# Editing a minibinder against a phage head-tail adapter protein

The target was the phage head-tail adapter protein from Maritimibacter sp. 55A14.

Target sequence: MGAVFRDRNLTVAATWRALPDVTAVPVRLIRLSPDAVAEWNGGRLIQDTNVVELLISAAPNLAEGHRIEIGAEVFEVVGTPQRDSDRLVWRVELTECEA

Starting binder, 81 residues: SIQDQRLVNKISYKLAVVALLLEYYDATGSQVALKRIKELLAETKPLLKKLKTIAFRGDPELQKIWRELSGKRDEFVAAIQ

Computed backbone of the complex, before any changes:
């Protein structure tokens, strides 16, 4: 397979780590817009909610309390990450943490 | 408008999932991923046609967005040939 071009502007670079002292793993995320979050959450818009999606293969052990960093922003995973019906992506709610 | 932004966001989201899945497909050869990529790209075709119709009612900013999204879709279609 030759080089496959990926549009980096559609996704964002981030890191994932299970514990503060574990080496962070680079991952790519999709940050859902507020309208997309509302559709996913039964039409209810949640203020200050960050919902992201990432490949399950990139973070197979993703769990509540794990950390995700996007640029200077530090987040913690809220609740149990949800698999989509095709089992290819995690859908994850994040809450901001202080760095 | 709000409806126009929702259409743009819907197309952008589907293409973003394609970008993630292409990385996975390129690394693994997963036929499940390839099938999903094809489904998503097919879903974007009528959405881009609708966006084009709206944009060419005289909205230059939306025309620019349409060209960017359509170009991204074309790149992804080429990548799976």
């Amino acid at each position: 397979m030759g080089a496959v071009f990926r549009d980096r502007n559609l996704t964002v670079a981030a890191t994932w780590r299970a514990l503060p002292d574990v080496t962070a793993v680079p991952v790519r995320l999709i940050r859902l817009s507020p309208d997309a979050v509302a559709e996913w959450n039964g039409g209810r818009l949640i203020q200050d909610t960050n919902v992201v999606e990432l490949l399950i293969s990139a973070a197979p052990n993703l769990a509540e309390g794990h950390r995700i960093e996007i640029g200077a922003e530090v987040f913690e995973v809220v609740g149990t990450p949800q698999r989509d019906s095709d089992r290819l992506v995690w859908r994850v709610e994040l809450t901001e943490c202080e760095a | 408008s709000i409806q126009d932004q929702r259409l743009v966001n819907k197309i952008s989201y589907k293409l973003a999932v394609v970008a993630l899945l292409l990385e996975y497909y390129d690394a693994t050869g997963s036929q499940v991923a390839l099938k999903r990529i094809k489904e998503l790209l097919a879903e974007t075709k009528p959405l881009l046609k609708k966006l084009k119709t709206i944009a060419f009612r005289g909205d230059p900013e939306l025309q620019k967005i349409w060209r960017e999204l359509s170009g991204k879709r074309d790149e992804f279609v080429a990548a799976i040939q």

The site spanned target strands carrying Arg28, Ile30, Glu53, Leu55 and Val89, loops carrying Leu10, Thr11, Asp84 and Leu88, and the helical residues Asp35 and Ser57. The binder met it mainly through helix 1, where Tyr13 hydrogen-bonded to target Glu53 and Ala16, Val17 and Leu20 gathered around target Ile30.

All structures and outcomes here were computed predictions, untested by experiment. Each round edited the baseline, meaning the best binder so far.

## Round 1: p.Val17Ile

Val17, in binder helix 1, rested against target Ile30. For the p.Val17Ile variant, predicted affinity stayed about level with the baseline, which was kept. Isoleucine met the same partner, so its extra carbon apparently added little.

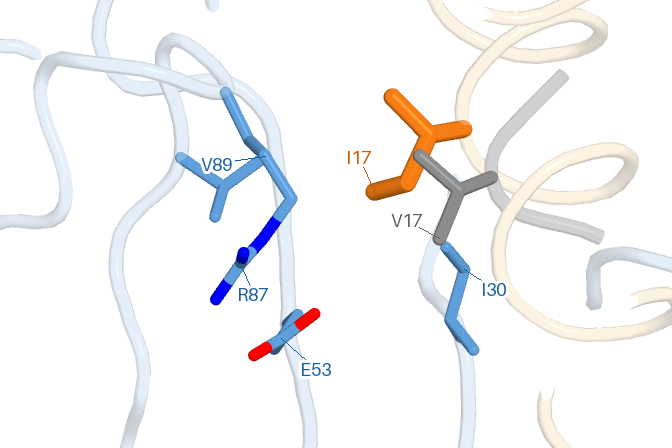
The p.Val17Ile edit near target Ile30, Glu53 and Val89, with the old side chain gray, the new one orange and target residues blue. Throughout, dashed lines are the polar contacts of just the one model drawn; the text follows the consensus of the predictions, so the two can differ.

## Round 2: p.Ala16Gly + p.Leu20Phe

In helix 1, Ala16 contacted target Leu10 and Ile30, while Leu20 nestled among target Thr11, Arg28, Ile30 and Leu55. Taken as a pair, the edits were predicted to make binding far weaker and were dropped. No reliable placement on the target emerged, and this round could not apportion the loss between shrinking one side chain and enlarging the other.

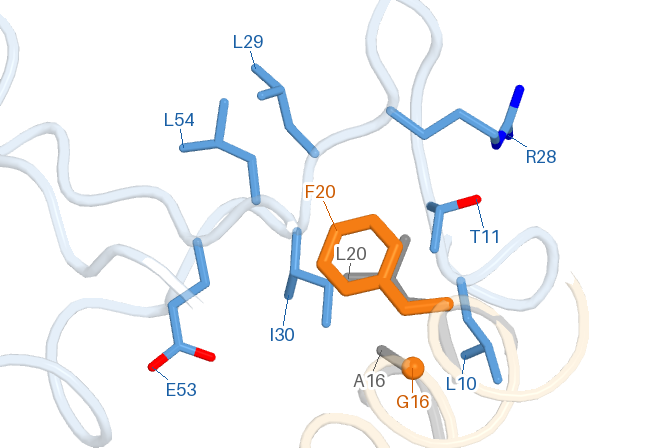
The p.Ala16Gly + p.Leu20Phe edits with target Leu10, Thr11, Arg28 and Ile30.

## Round 3: p.Leu15Ile

Leu15, in helix 1, only grazed target Leu10. The p.Leu15Ile edit weakened predicted binding and was discarded. The variant's position on the target was uncertain. Isoleucine branches close to the backbone and suits helices less well than leucine, which may have mattered more than the faint contact.

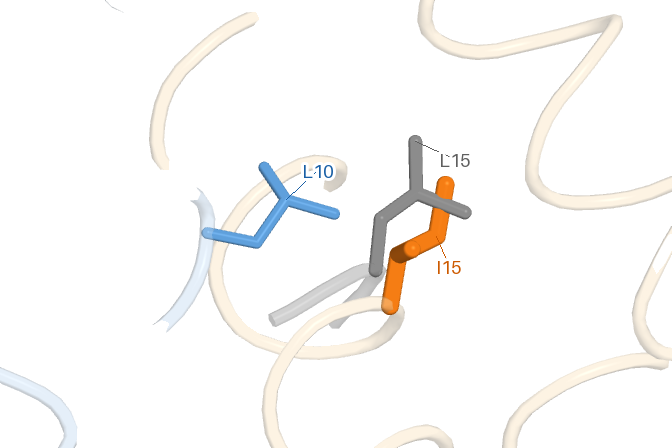
The p.Leu15Ile edit beside target Leu10.

## Round 4: p.Leu20Phe

This round changed only Leu20, the binder residue lying among target Thr11, Arg28, Ile30 and Leu55. Variant p.Leu20Phe behaved as a compromised binder in the prediction and was set aside. It found no dependable binding arrangement, perhaps because a rigid ring fitted poorly where leucine had sat.

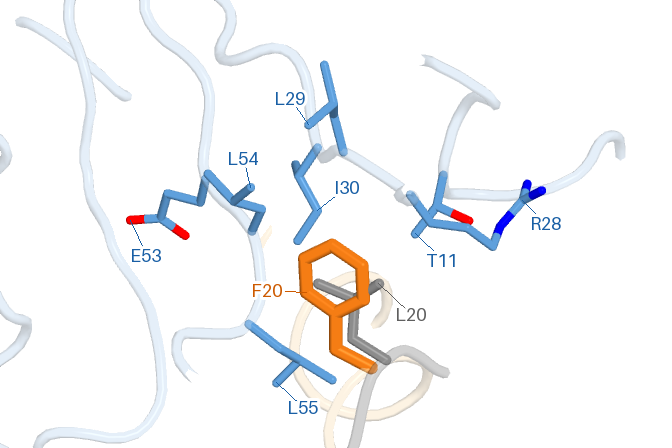
The p.Leu20Phe edit among target Thr11, Arg28, Ile30 and Leu55.

## Round 5: p.Ala16Gly + p.Ala19Glu

Ala16 lay against target Leu10 and Ile30, whereas Ala19, a turn along helix 1, had no lasting target contact. Relative to the baseline, the pair made a better predicted binder, and both edits were carried forward.

Gly16 just brushed target Leu10, Thr11 and Ile30, while Glu19 leaned on target Thr11 and hydrogen-bonded to it. Glutamate is a good acceptor for a threonine hydroxyl, and glycine may have let the helix sit closer, but neither edit was tested alone.

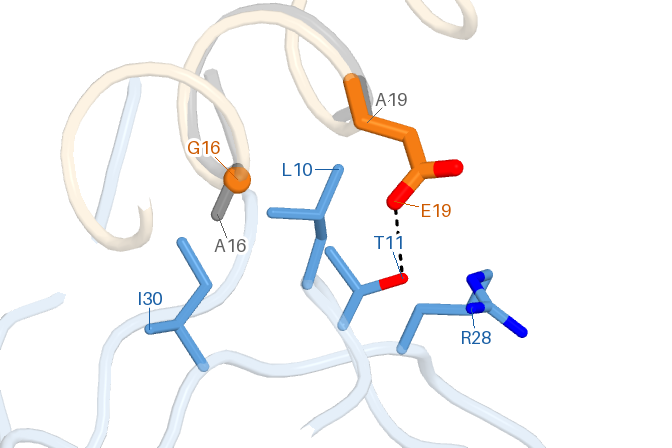
The p.Ala16Gly + p.Ala19Glu edits with target Leu10, Thr11, Arg28 and Ile30.

## Round 6: p.Ala78Glu

Ala78, in helix 3, made no consistent contact with the target. For the p.Ala78Glu variant, predicted affinity fell sharply, so the baseline stood. The complex was poorly defined, and interface contacts did not explain the loss.

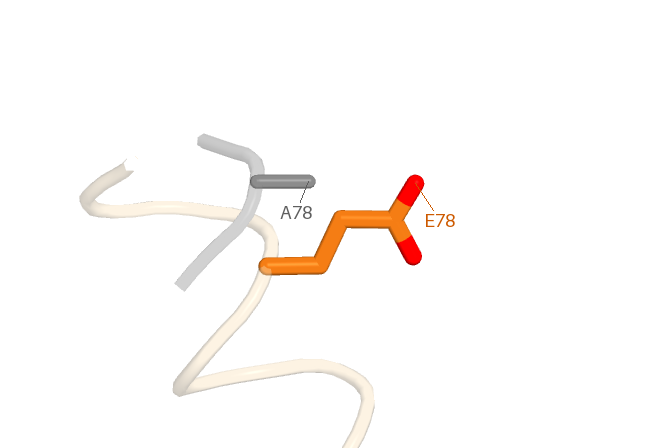
The p.Ala78Glu edit, with no target residue close enough to draw.

## Round 7: p.Glu23Gln

Glu23, in helix 1, lightly touched target Arg28. Taken alone, p.Glu23Gln was expected to bind far less tightly than the baseline and was rejected. No trustworthy complex resulted. Glutamine keeps glutamate's shape without its charge, so a lost attraction to the arginine was a plausible cause, although no salt bridge had been seen.

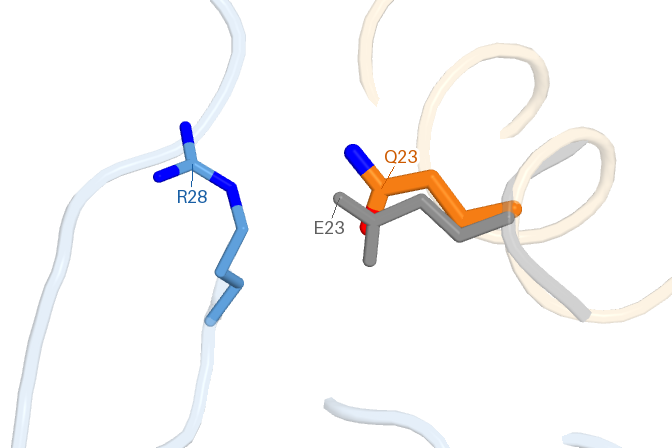
The p.Glu23Gln variant laid onto the baseline's pose, beside target Arg28.

## Round 8: p.Leu20Lys

Binder Leu20 still sat among target Thr11, Arg28, Ile30 and Leu55. The p.Leu20Lys edit greatly weakened predicted binding and was not kept. The variant had no settled position. A positive charge probably suited neither the hydrophobic patch nor the neighbouring arginine.

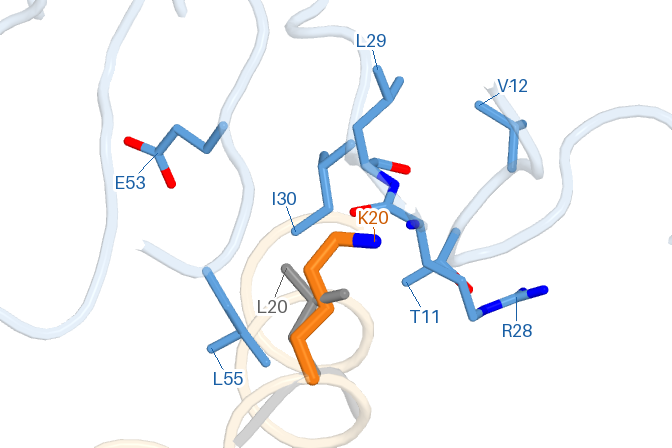
The p.Leu20Lys variant laid onto the baseline's pose, among target Thr11, Arg28, Ile30 and Leu55.

## Round 9: p.Arg6Lys + p.Ala78Glu

Arg6, early in helix 1, lay against target Asp35, while Ala78 in helix 3 had no regular partner. The variant behaved as a severely compromised binder in the prediction and was dropped. Its placement was unreliable. Since p.Ala78Glu alone had been similarly damaging, the round revealed little about lysine.

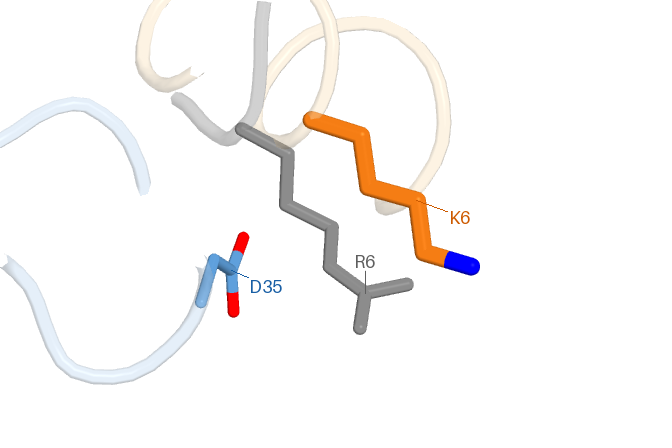
The p.Arg6Lys edit beside target Asp35.

## Round 10: p.Tyr24Phe + p.Ala33Gln

Tyr24, in helix 1, covered target Leu55, Ser57 and Leu88, and Ala33, in helix 2, skimmed that same Leu88. Relative to the baseline, the pair made a poorer predicted binder and was discarded.

Phe24 kept target Leu55 and Ser57 but traded Leu88 for Ala58. Gln33 grazed target Ser57 and Leu88, and binder Leu21 gained contact with target Leu55. Either the missing hydroxyl or the added bulk at position 33 could have been responsible.

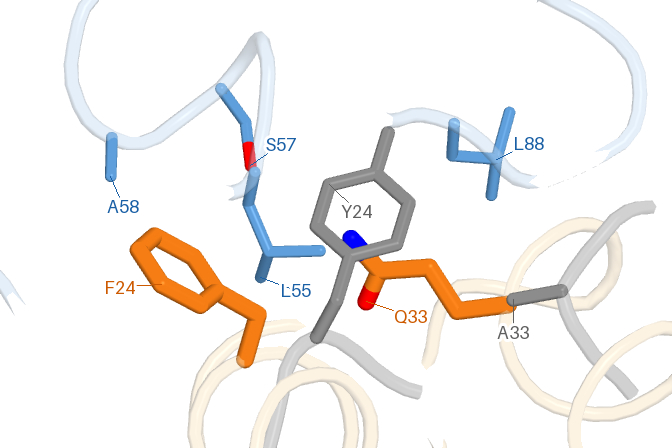
The p.Tyr24Phe + p.Ala33Gln edits with target Leu55, Ser57, Ala58 and Leu88.

## Round 11: p.Tyr24Arg

Here binder Tyr24, with its ring against target Leu55, Ser57 and Leu88, was changed alone. For the p.Tyr24Arg variant, predicted affinity stayed roughly level, and the baseline was retained. Arg24 hydrogen-bonded to target Ser57, and binder Leu21 again reached target Leu55. These gains may have offset the ring's lost packing.

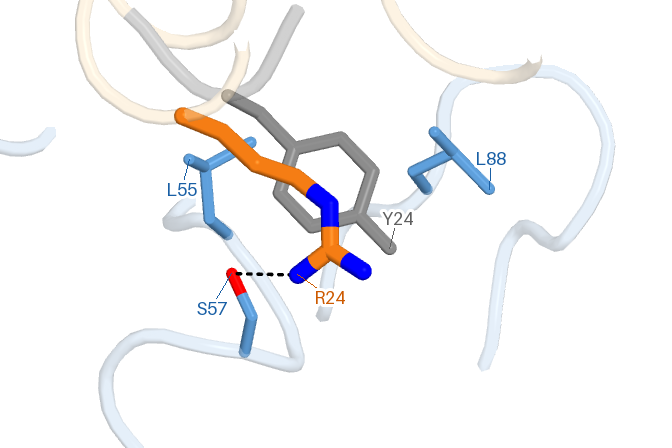
The p.Tyr24Arg edit with target Leu55, Ser57 and Leu88.

## Round 12: p.Leu20Phe

Leu20, contacting target Thr11, Arg28, Ile30 and Leu55, was now edited in a binder carrying Gly16 and Glu19. On this background, p.Leu20Phe was expected to bind far less tightly and was rejected. Again no credible complex formed. Together with the lysine result, this suggested that the patch needed both leucine's shape and its nonpolar character.

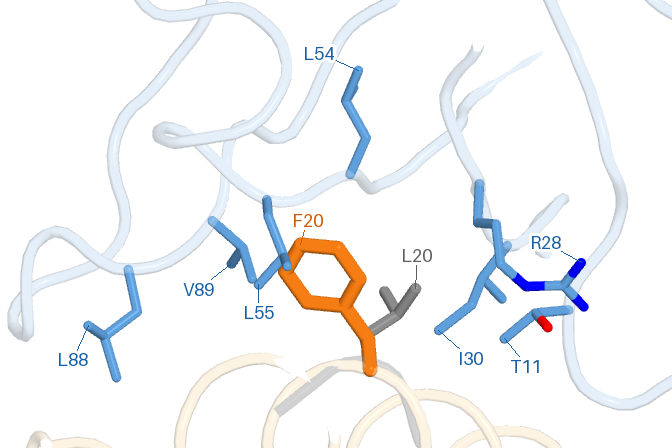
The p.Leu20Phe variant laid onto the baseline's pose, among target Thr11, Arg28, Ile30 and Leu55.

## Round 13: p.Leu15Phe + p.Glu19Met

In helix 1, Leu15 by now rested on target Leu10, and Glu19 hydrogen-bonded to target Thr11. The pair greatly weakened predicted binding and was abandoned. The binding geometry was unresolved. Methionine is a poor substitute for a carboxylate in a hydrogen bond, but the larger ring at position 15 may also have contributed.

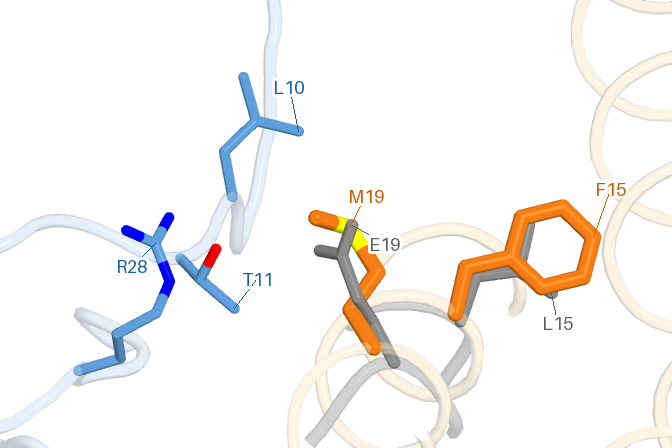
The p.Leu15Phe + p.Glu19Met edits with target Leu10, Thr11 and Arg28.

## Round 14: p.Glu68Ala + p.Phe76Ile

Both residues belonged to helix 3, with Glu68 against target Phe5 and Phe76 against target Leu10. The variant behaved as a much poorer binder in the prediction and was not kept. It could not be placed reliably. Both replacements were smaller and may have withdrawn support from this target loop, though their effects were not separated.

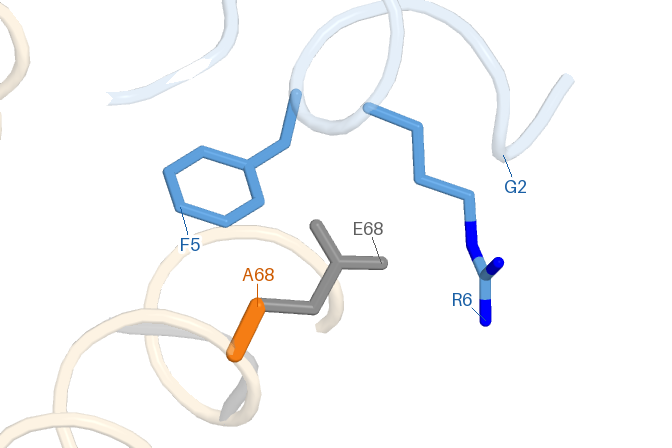
The p.Glu68Ala edit near target Gly2, Phe5 and Arg6, with the variant laid onto the baseline's pose.

## Round 15: p.Gly16Gln + p.Ala33Ser

Gly16 in helix 1 brushed target Leu10, Thr11 and Ile30, and Ala33 in helix 2 brushed target Leu88. Relative to the baseline, the pair made a weaker predicted binder and was dropped.

The binder shifted. Gln16 pressed against target Leu10 and Ile30, and Ser33 had no lasting partner. Binder Glu19 gained hydrogen bonds to the backbone of target Leu10 and Thr11, and binder Leu21 reached target Leu55, but binder Leu15 lost target Leu10. Glutamine's bulk may have displaced the helix, although the serine edit could not be excluded.

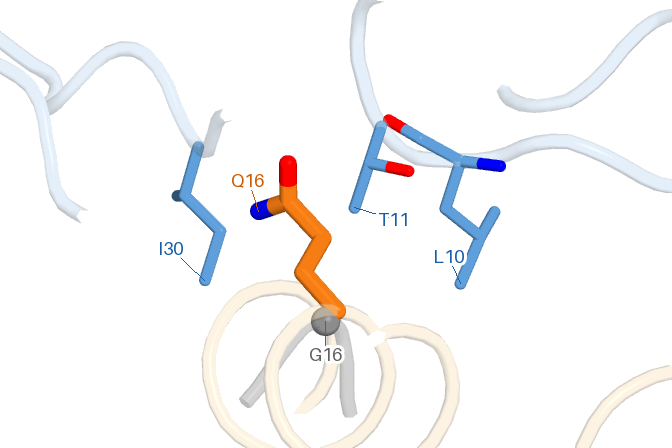
The p.Gly16Gln edit with target Leu10, Thr11 and Ile30.

## Round 16: p.Val32Thr + p.Arg36Lys

In helix 2, Val32 made glancing contact with target Asp86 and Leu88, and Arg36 with that same Asp86. For this variant, predicted affinity fell steeply, and the baseline stood. No well-defined complex emerged, and such light contacts did not explain so large a loss.

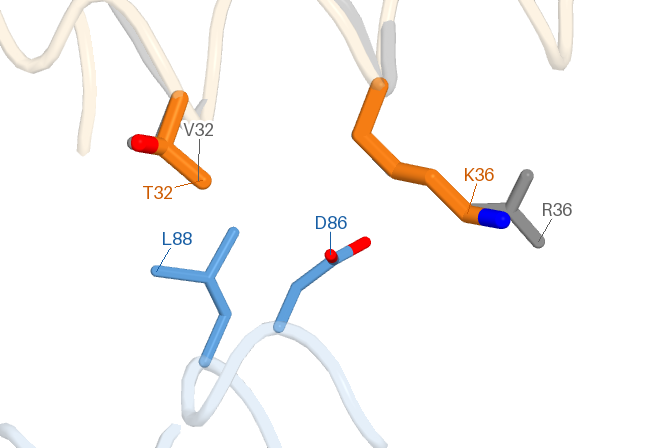
The p.Val32Thr + p.Arg36Lys variant laid onto the baseline's pose, beside target Asp86 and Leu88.

## Round 17: p.Asn9Lys + p.Ala33Ile

Asn9, in helix 1, hydrogen-bonded to target Arg8 and Asp35, while Ala33 in helix 2 grazed target Leu88. Taken together, the edits were expected to make binding far weaker and were rejected. The variant's placement was doubtful. Asparagine's side chain both donates and accepts hydrogen bonds, whereas lysine's only donates, but the bulkier isoleucine was an equally possible cause.

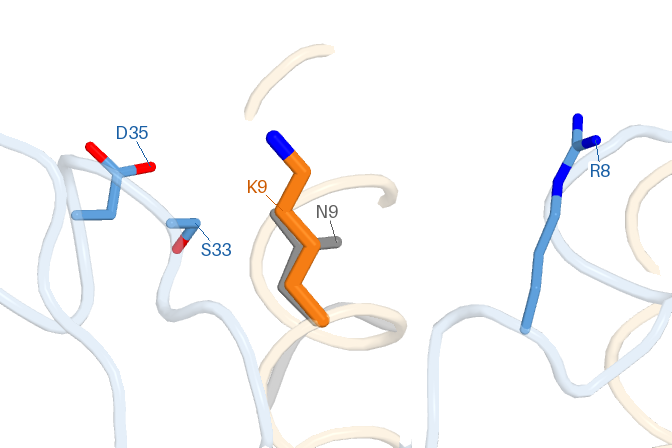
The p.Asn9Lys edit with target Arg8, Ser33 and Asp35.

## Round 18: p.Val17Arg

Val17, in helix 1, still touched only target Ile30. The p.Val17Arg edit greatly strengthened predicted binding and became part of the baseline.

Arg17 kept target Ile30, added target Val89 and formed salt bridges with target Glu53 and Asp84. Binder Leu20 also gained target Leu54, and binder Glu23 gained target Leu55. Arginine's long stem probably preserved the nonpolar packing while its charged tip reached acids that neither valine nor isoleucine could pair with.

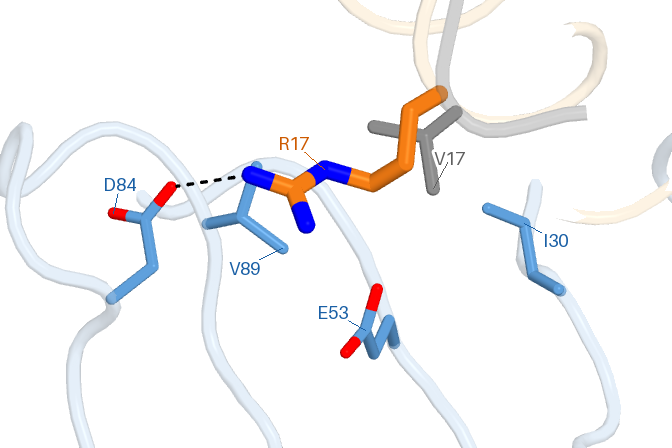
The p.Val17Arg edit with target Ile30, Glu53, Asp84 and Val89.

## Round 19: p.Arg6Gln

Arg6, in helix 1, rested against target Asp35. Variant p.Arg6Gln behaved as a roughly equivalent binder in the prediction, so the baseline was kept. Glutamine made the same contact, suggesting that positive charge was not essential there.

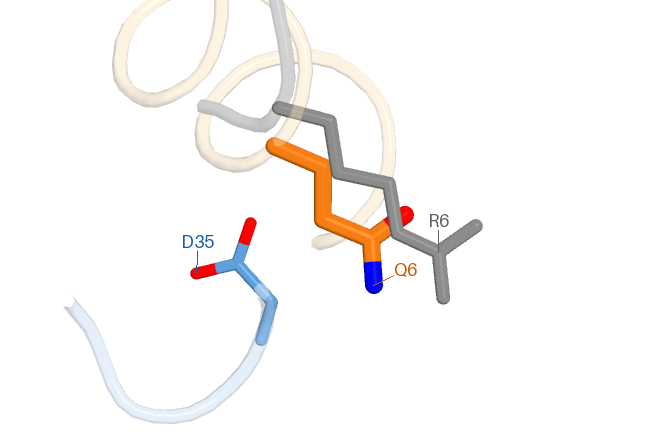
The p.Arg6Gln edit beside target Asp35.

## The final design

The best design carried p.Ala16Gly + p.Val17Arg + p.Ala19Glu. It was predicted to bind far better than the starting design, with a confidently modelled interface.

Final sequence: SIQDQRLVNKISYKLGRVELLLEYYDATGSQVALKRIKELLAETKPLLKKLKTIAFRGDPELQKIWRELSGKRDEFVAAIQ

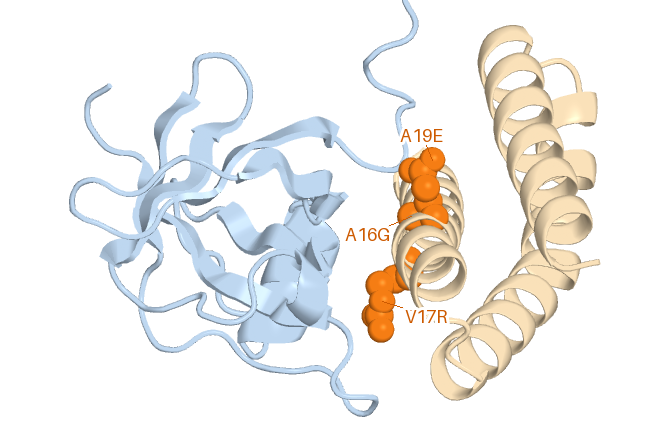
The whole final complex, with the target pale blue, the binder pale orange and the side chains that differ from the start as orange spheres.

## What this target wants from a binder

The predictions favored an interface carried by helix 1, with nonpolar packing around target Ile30 and Leu55 and polar partners at its borders. The clearest preferences were binder Arg17, reaching target Glu53 and Asp84, and binder Leu20, where both an aromatic ring and a positive charge fared poorly. Gly16 and Glu19 were favored as a pair, with the glutamate bonding to target Thr11. Leucine was preferred at position 15 and an acid at position 23.

Binder Tyr13, never edited, hydrogen-bonded to target Glu53 and Arg91 in the final model. Binder Asn9, Val32, Arg36, Glu68 and Phe76 seemed worth keeping, though each was changed only alongside another edit, as was Ala33. Position 6 tolerated glutamine, and position 24 tolerated arginine.

The predictions argued against altering Leu20, neutralizing Glu23 or placing glutamate at position 78, which proved sensitive despite lying away from the target.